Researcher: The binder covers a patch of helices and adjoining loops on ferritin from Lawsonella, where acidic and polar side chains lie beside hydrophobic ones.

The target sequence is: MTKANSEFHKLLQEQIEHELASSNQYLAMFIHYDNLDMPQMAGVFKTHANEEYDHAMQMIQYLQDANIKPDVPAVPAVRNDFDGIVEPVREALKQEQFVTAKIDKLARVARDSYDFPGESFIKKFVDEQLEEEAYFNRLLTIVESKGATVFEVENWVAREIAGSATN

The starting design, a 75-residue minibinder, is: MSDEEVNRKYIRMLRALRAYIRDGDEAGLRAAMRSMDEAFKDQMERVLERIAAGEGRRAEQVRKELAAFREFRAQ

Structure prediction before any mutation:
Amino acid sequence: MTKANSEFHKLLQEQIEHELASSNQYLAMFIHYDNLDMPQMAGVFKTHANEEYDHAMQMIQYLQDANIKPDVPAVPAVRNDFDGIVEPVREALKQEQFVTAKIDKLARVARDSYDFPGESFIKKFVDEQLEEEAYFNRLLTIVESKGATVFEVENWVAREIAGSATN
Amino acid sequence: MSDEEVNRKYIRMLRALRAYIRDGDEAGLRAAMRSMDEAFKDQMERVLERIAAGEGRRAEQVRKELAAFREFRAQ
Repeated sequence: MTKANSEFHKLLQEQIEHELASSNQYLAMFIHYDNLDMPQMAGVFKTHANEEYDHAMQMIQYLQDANIKPDVPAVPAVRNDFDGIVEPVREALKQEQFVTAKIDKLARVARDSYDFPGESFIKKFVDEQLEEEAYFNRLLTIVESKGATVFEVENWVAREIAGSATN
Repeated sequence: MSDEEVNRKYIRMLRALRAYIRDGDEAGLRAAMRSMDEAFKDQMERVLERIAAGEGRRAEQVRKELAAFREFRAQ
């Protein structure tokens, strides 16, 4: 017998679209930086595109485990045209803020309805959104700072990746 | 020079290199080269060299761009 859809499950189905849209938007940003021969910045957005796709897959699997067959949603077209090296970072932060608001709503709905499995599931995404906003806030600060030319941004990202490899 | 002006020159040079390799637009590449100072050209060459030293299709393409950059820089 198929379990009846809760509000949490309906919102999670909607979230699959948001995650896939985020994935496609990061892919467009990857293409933008790759087209500018900025491989370090391109790598940032390619990695995030893959991560957002994986988020959608986890949400799909959660619904399947709950005996709710998810739909594969239509995904809106994304922005493909950017000017320079700052605009995609600004859009990425806005995108993460939008996703945070949606994830926070999922968490509140799970809590208010005593949906313990849903609350447990969504908590990791709540924690990840805190990290994602912090990351893009920092990246935005860097690309907007004095001296943040293509040359210096690529050097900075390269050093950040090298430093991260030891952690 | 402003960071935005440096970035616009970077994009202009990339486009000129690609147009030269794709279409043989020597005049466009020569004009882009003449509009840029030696400090910018040093930075641009280092970027092209770093990518050209890598592997894959992008590195192969950039090796052609680097060769053209050096040729026209020497003129």

Modeller: All structures and outcomes here are computed, not measured, with each effect resting on how a predicted interface is rated.

Researcher: Binder L14, in helix 1, rests against target L36 and D37. Up, down, or flat: predicted binding after L to V at position 14?

Modeller: Up, by a lot, so this becomes the running best. Valine touches the same pair, while binder D3 and R18 lose hydrogen bonds to the backbone of target A148 and N35. A compact side chain may fit better, though the contacts don't explain so large a gain.

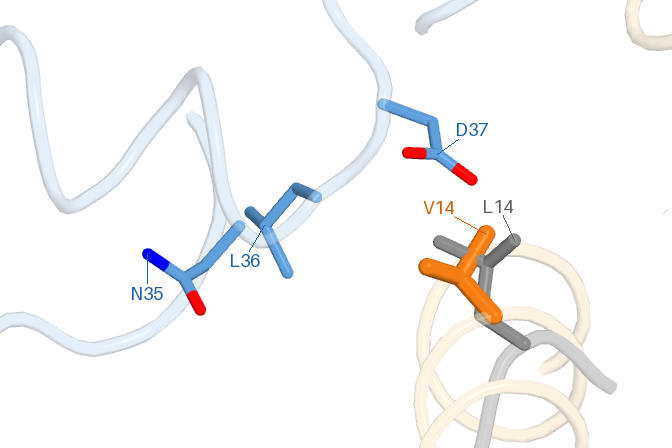
L to V at position 14, with the old side chain gray, the new one orange, and target N35, L36 and D37 blue. Each close-up shows one of several predicted models, with close polar atoms joined by dashes; the text goes by what most predictions agree on, which may be fewer bonds.

Researcher: Binder R15 in helix 1 grazes target L36, and binder E65 in helix 4 sits near the like-charged target D37. Tell me whether R to E at position 15 with E to V at position 65 leaves binding better or worse than the running best.

Modeller: Far worse, as predicted. Neither new residue keeps a steady contact, and binder V14 comes off target D37. Added negative charge on helix 1 may be unwelcome, but either substitution could be responsible.

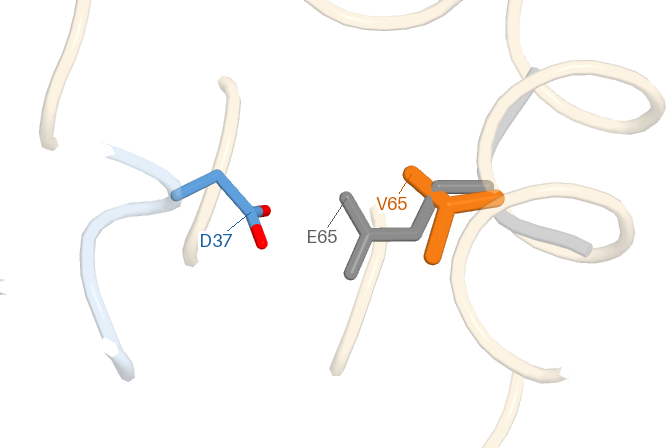
E to V at position 65, with target D37.

Researcher: Binder R58 in helix 4 forms a salt bridge with target D34 and touches P39. So if I introduce R to W at position 58, plus R to L at position 15, does binding go down?

Modeller: Yes, predicted binding drops sharply. Tryptophan lies against both target residues and hydrogen-bonds to D34, while leucine just brushes target N35. Added bulk or lost positive charge could hurt, and the substitutions can't be separated.

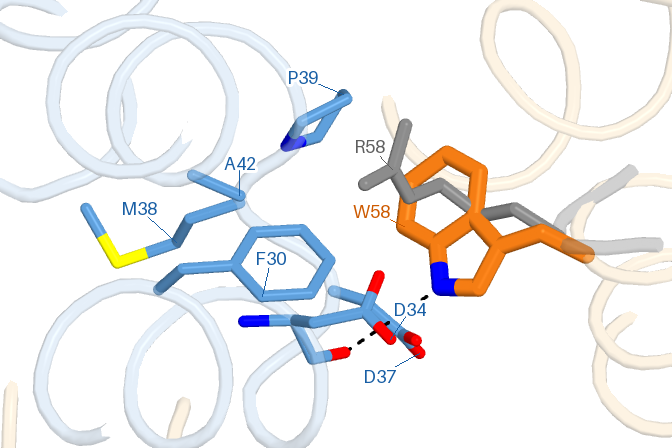
R to W at position 58, with target D34, D37 and P39.

Researcher: Binder V6 in helix 1 sits against target T149 and F151. Up, down, or flat after V to N at position 6?

Modeller: Steeply down in the prediction. Asparagine keeps target T149 but loses F151, probably because a polar amide is a poor partner for that aromatic ring.

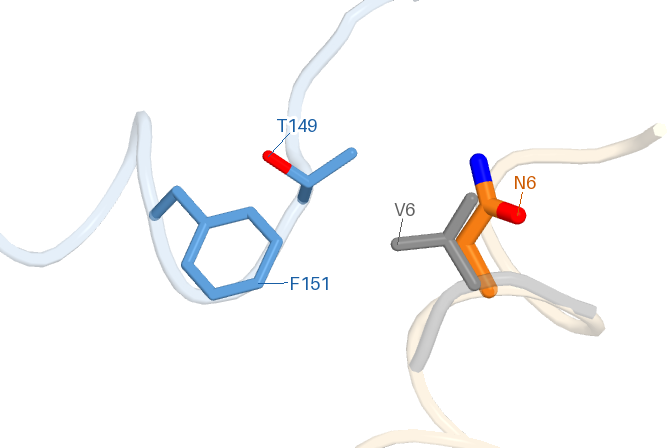
V to N at position 6, with target T149 and F151.

Researcher: For that same valine, does V to I at position 6 leave binding better or worse?

Modeller: Neither; modelled binding looks about equal, so valine stays. Isoleucine touches both target T149 and F151, suggesting that hydrophobic contact matters and the extra carbon adds little.

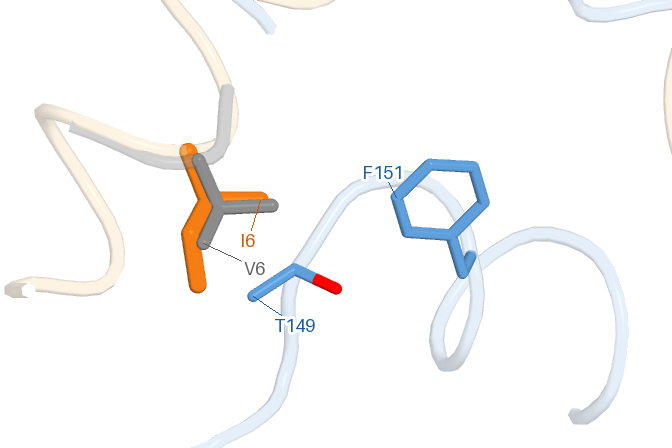
V to I at position 6, with target T149 and F151.

Researcher: Binder V47 in helix 3 leans on target F151. If I introduce V to H at position 47, does binding go down?

Modeller: No, it is predicted to go up, and histidine joins the running best. It keeps target F151, reaches E154 and hydrogen-bonds to the D37 backbone. Binder M44 also settles against target F151. A ring that both packs and hydrogen-bonds plausibly suits this boundary between hydrophobic and polar surface.

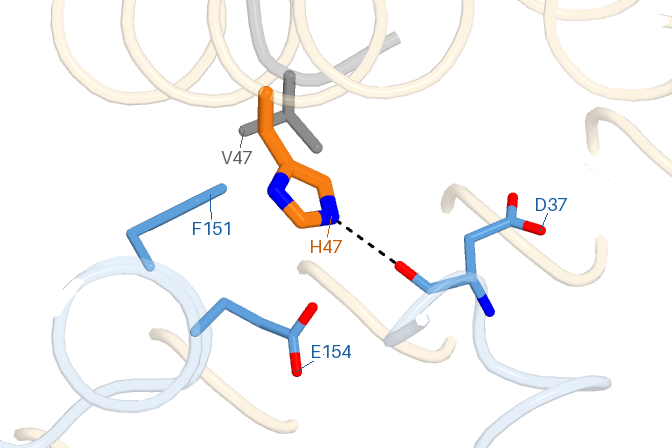
V to H at position 47, with target D37, F151 and E154.

Researcher: Binder V14 touches target L36 and D37. Up, down, or flat after V to H at position 14?

Modeller: Far down, by the computation. Histidine adds hydrogen bonds to target D37 and the N35 backbone, but binder N7, I11 and R18 lose contacts with target V150, L36 and N35 respectively. The larger ring probably displaces its neighbours.

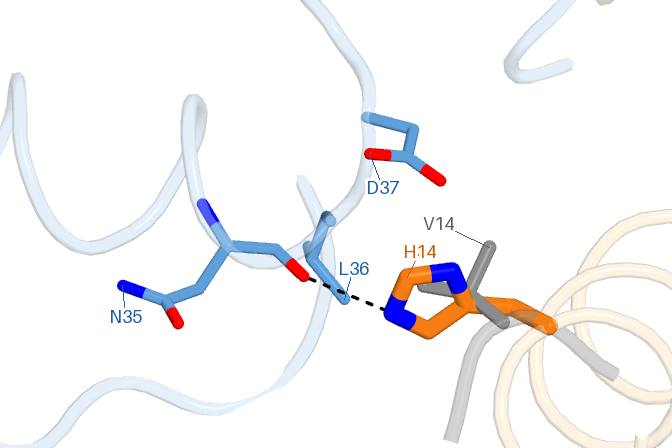
V to H at position 14, with target N35, L36 and D37.

Researcher: Binder G54 lies in a loop, without any lasting target contact. Is binding better or worse with G to R at position 54?

Modeller: Neither; expected binding is much the same, and glycine stays. Arginine only skims target Q40, so the position seems peripheral.

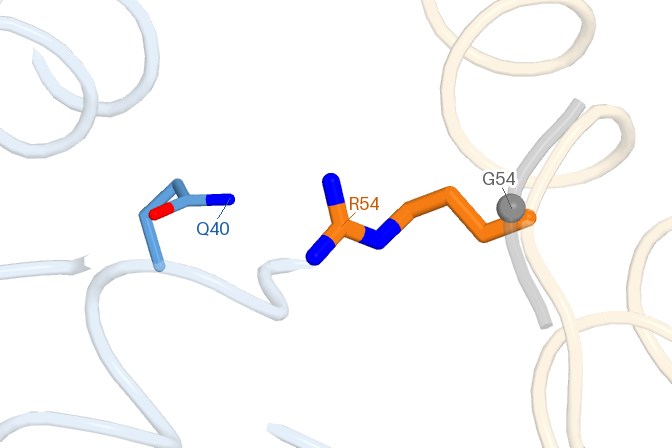
G to R at position 54, with target Q40.

Researcher: Binder E65 still sits near the negative charge of target D37. With E to H at position 65, does binding go down?

Modeller: No, it holds steady in the model, and glutamate stays. Histidine replaces the like-charge pairing with a hydrogen bond to target D37, so that repulsion apparently costs little.

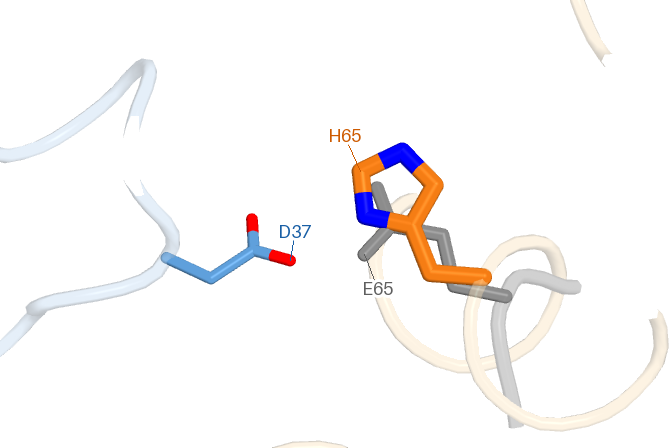
E to H at position 65, with target D37.

Researcher: Binder Y10 in helix 1 hydrogen-bonds to the backbone of target L36 and D37 and lies against V150 and F151. Binder Q43 in helix 3 also touches target F151. Up, down, or flat after Y to E at position 10 with Q to E at position 43?

Modeller: Predicted binding goes down heavily. Both glutamates keep those hydrophobic neighbours, but position 10 loses its hydrogen bonds, and binder E43 sits near the like-charged target E152. Either change could account for the drop.

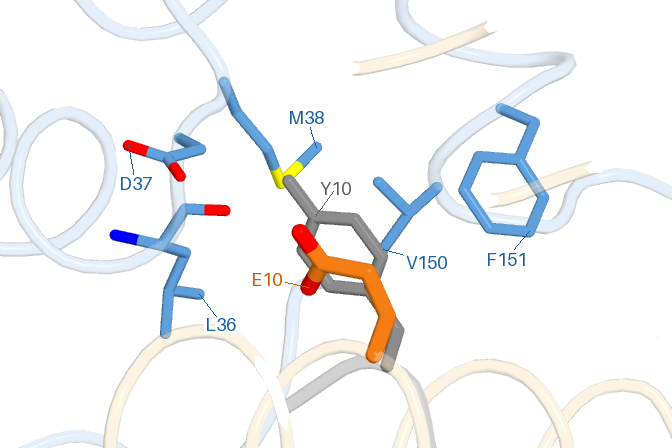
Y to E at position 10, with target L36, D37, V150 and F151.

Researcher: Binder D3 in helix 1 touches target G147 and T149, hydrogen-bonding to the G147 backbone. Tell me whether D to E at position 3 leaves binding better or worse.

Modeller: Neither; computed binding is about level, so aspartate stays. Glutamate lies along target K146 through T149 without the hydrogen bond, perhaps an even trade.

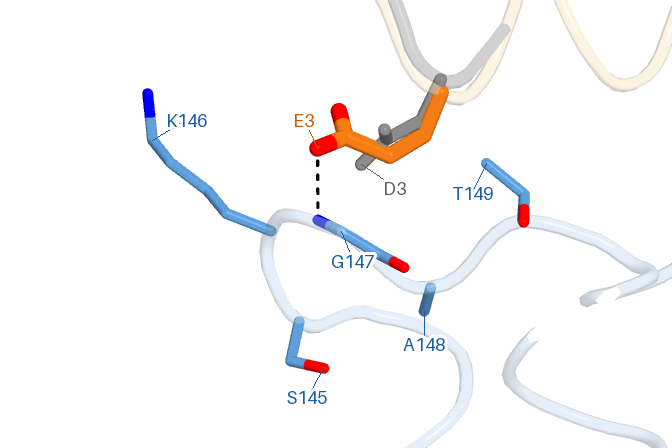
D to E at position 3, with target S145 through T149.

Researcher: And if I replace that aspartate differently, D to A at position 3, does binding go down?

Modeller: No, predicted binding rises, and alanine is carried forward. It nestles against target G147, A148 and T149, while binder N7 gains a hydrogen bond to the target A148 backbone. A small, uncharged residue may let the helix sit more snugly against this loop.

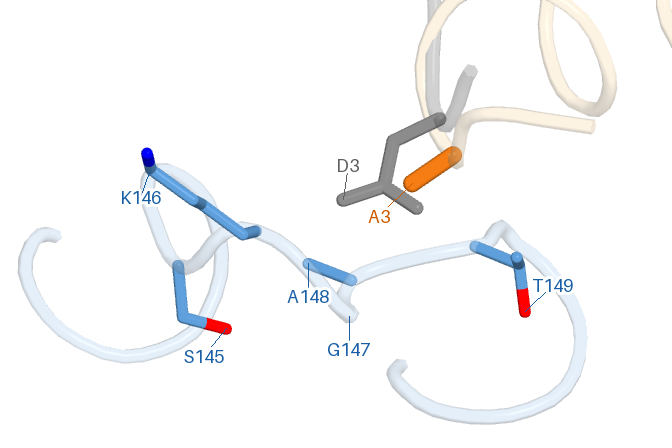
D to A at position 3, with target S145 through T149.

Researcher: Binder Y10 still links target L36 and D37 with V150 and F151. Up, down, or flat after Y to H at position 10?

Modeller: Down, in the prediction. Histidine keeps the target L36 hydrogen bond and V150 contact but loses D37 and F151. Its ring is probably too short to span the site.

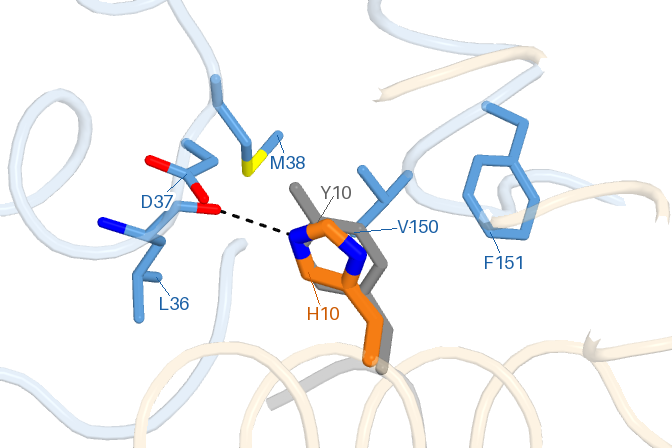
Y to H at position 10, with target L36, D37, V150 and F151.

Researcher: Binder M44 in helix 3 rests on target F151. Is M to R at position 44 better or worse than the running best?

Modeller: Worse, as modelled. Arginine leaves target F151 for a salt bridge with D37, and binder V14 loses its contact with that aspartate. The charge pair seemingly fails to repay the lost packing.

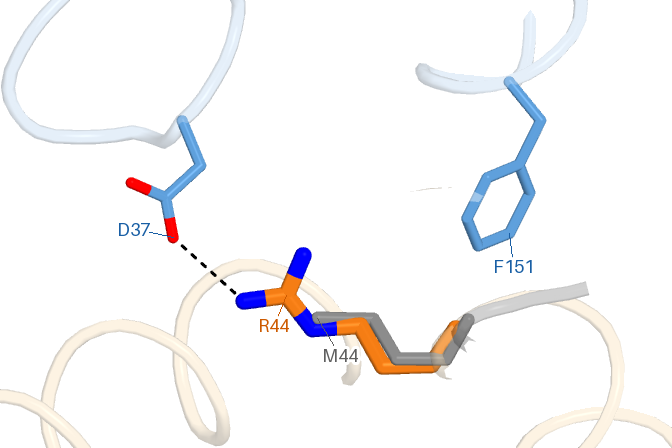
M to R at position 44, with target D37 and F151.

Researcher: Back at the binder's bridging tyrosine, if I introduce Y to Q at position 10, does binding go down?

Modeller: Yes, predicted binding falls a long way. Glutamine still touches target V150 and F151 and hydrogen-bonds to the L36 backbone, but the D37 bond goes. A flexible amide likely cannot replace a broad ring tipped with a hydroxyl.

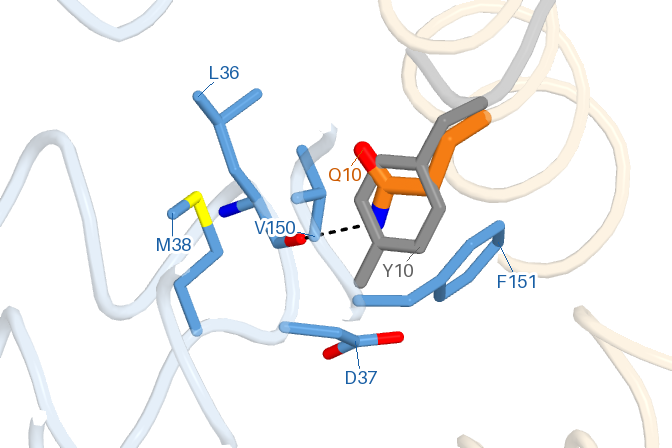
Y to Q at position 10, with target L36, D37, V150 and F151.

Researcher: Binder R18 in helix 1 hydrogen-bonds to target N35. Binder R58 now forms salt bridges with target D34 and D37, also touching D34 and bonding to its backbone. Up, down, or flat after R to K at position 18 with R to S at position 58?

Modeller: Up, by the prediction, and both are kept. Lysine lies against target N35 and forms a salt bridge with D37, while serine hydrogen-bonds to target D34. The pair may share out these acidic partners more comfortably, but neither can be credited alone.

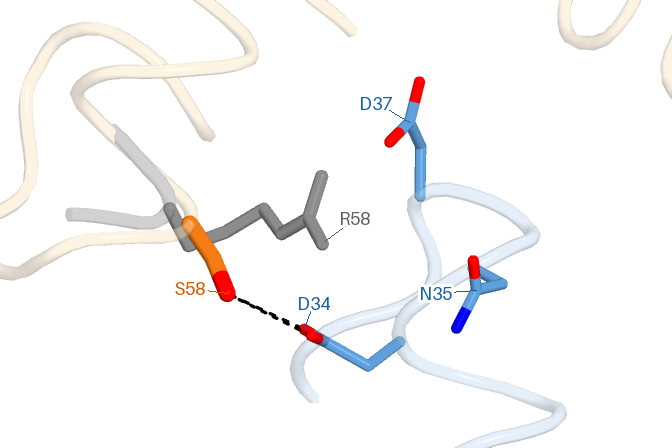
R to S at position 58, with target D34, N35 and D37.

Researcher: Which design ranks highest overall?

Modeller: The one with A3, V14, K18, H47 and S58. It is predicted to bind far better than the start, with a confidently modelled interface.

Its sequence is: MSAEEVNRKYIRMVRALKAYIRDGDEAGLRAAMRSMDEAFKDQMERHLERIAAGEGRSAEQVRKELAAFREFRAQ

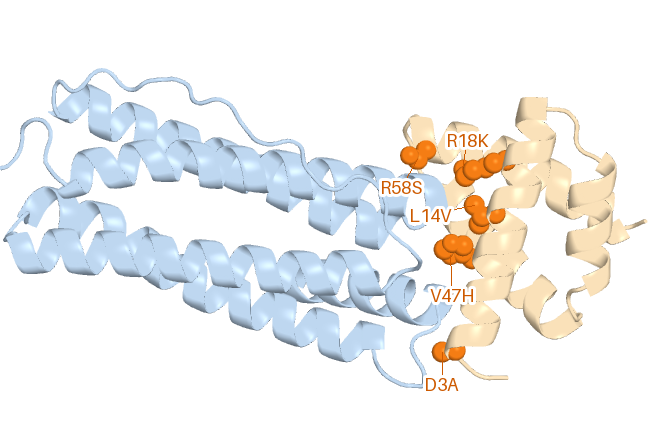
The whole final complex, with the target pale blue, the binder pale orange and side chains that differ from the start as orange spheres.

Researcher: What does this target want from a binder?

Modeller: The predictions favor tyrosine at binder position 10, joining the backbone of target L36 and D37 to the hydrophobic V150 and F151. Around target F151, they favor binder valine or isoleucine at 6, methionine at 44 and histidine at 47. Compact residues suit the tight spots, with alanine at binder position 3 and valine at 14. Lysine at 18 together with serine at 58 suits the acidic edge, while binder positions 54 and 65 tolerate the single substitutions tried.

The predictions argue against replacing the tyrosine with smaller polar residues, or placing a polar amide at 6, bulk at 14 or arginine at 44. An extra hydrogen bond or salt bridge does not appear to pay here when it costs hydrophobic packing.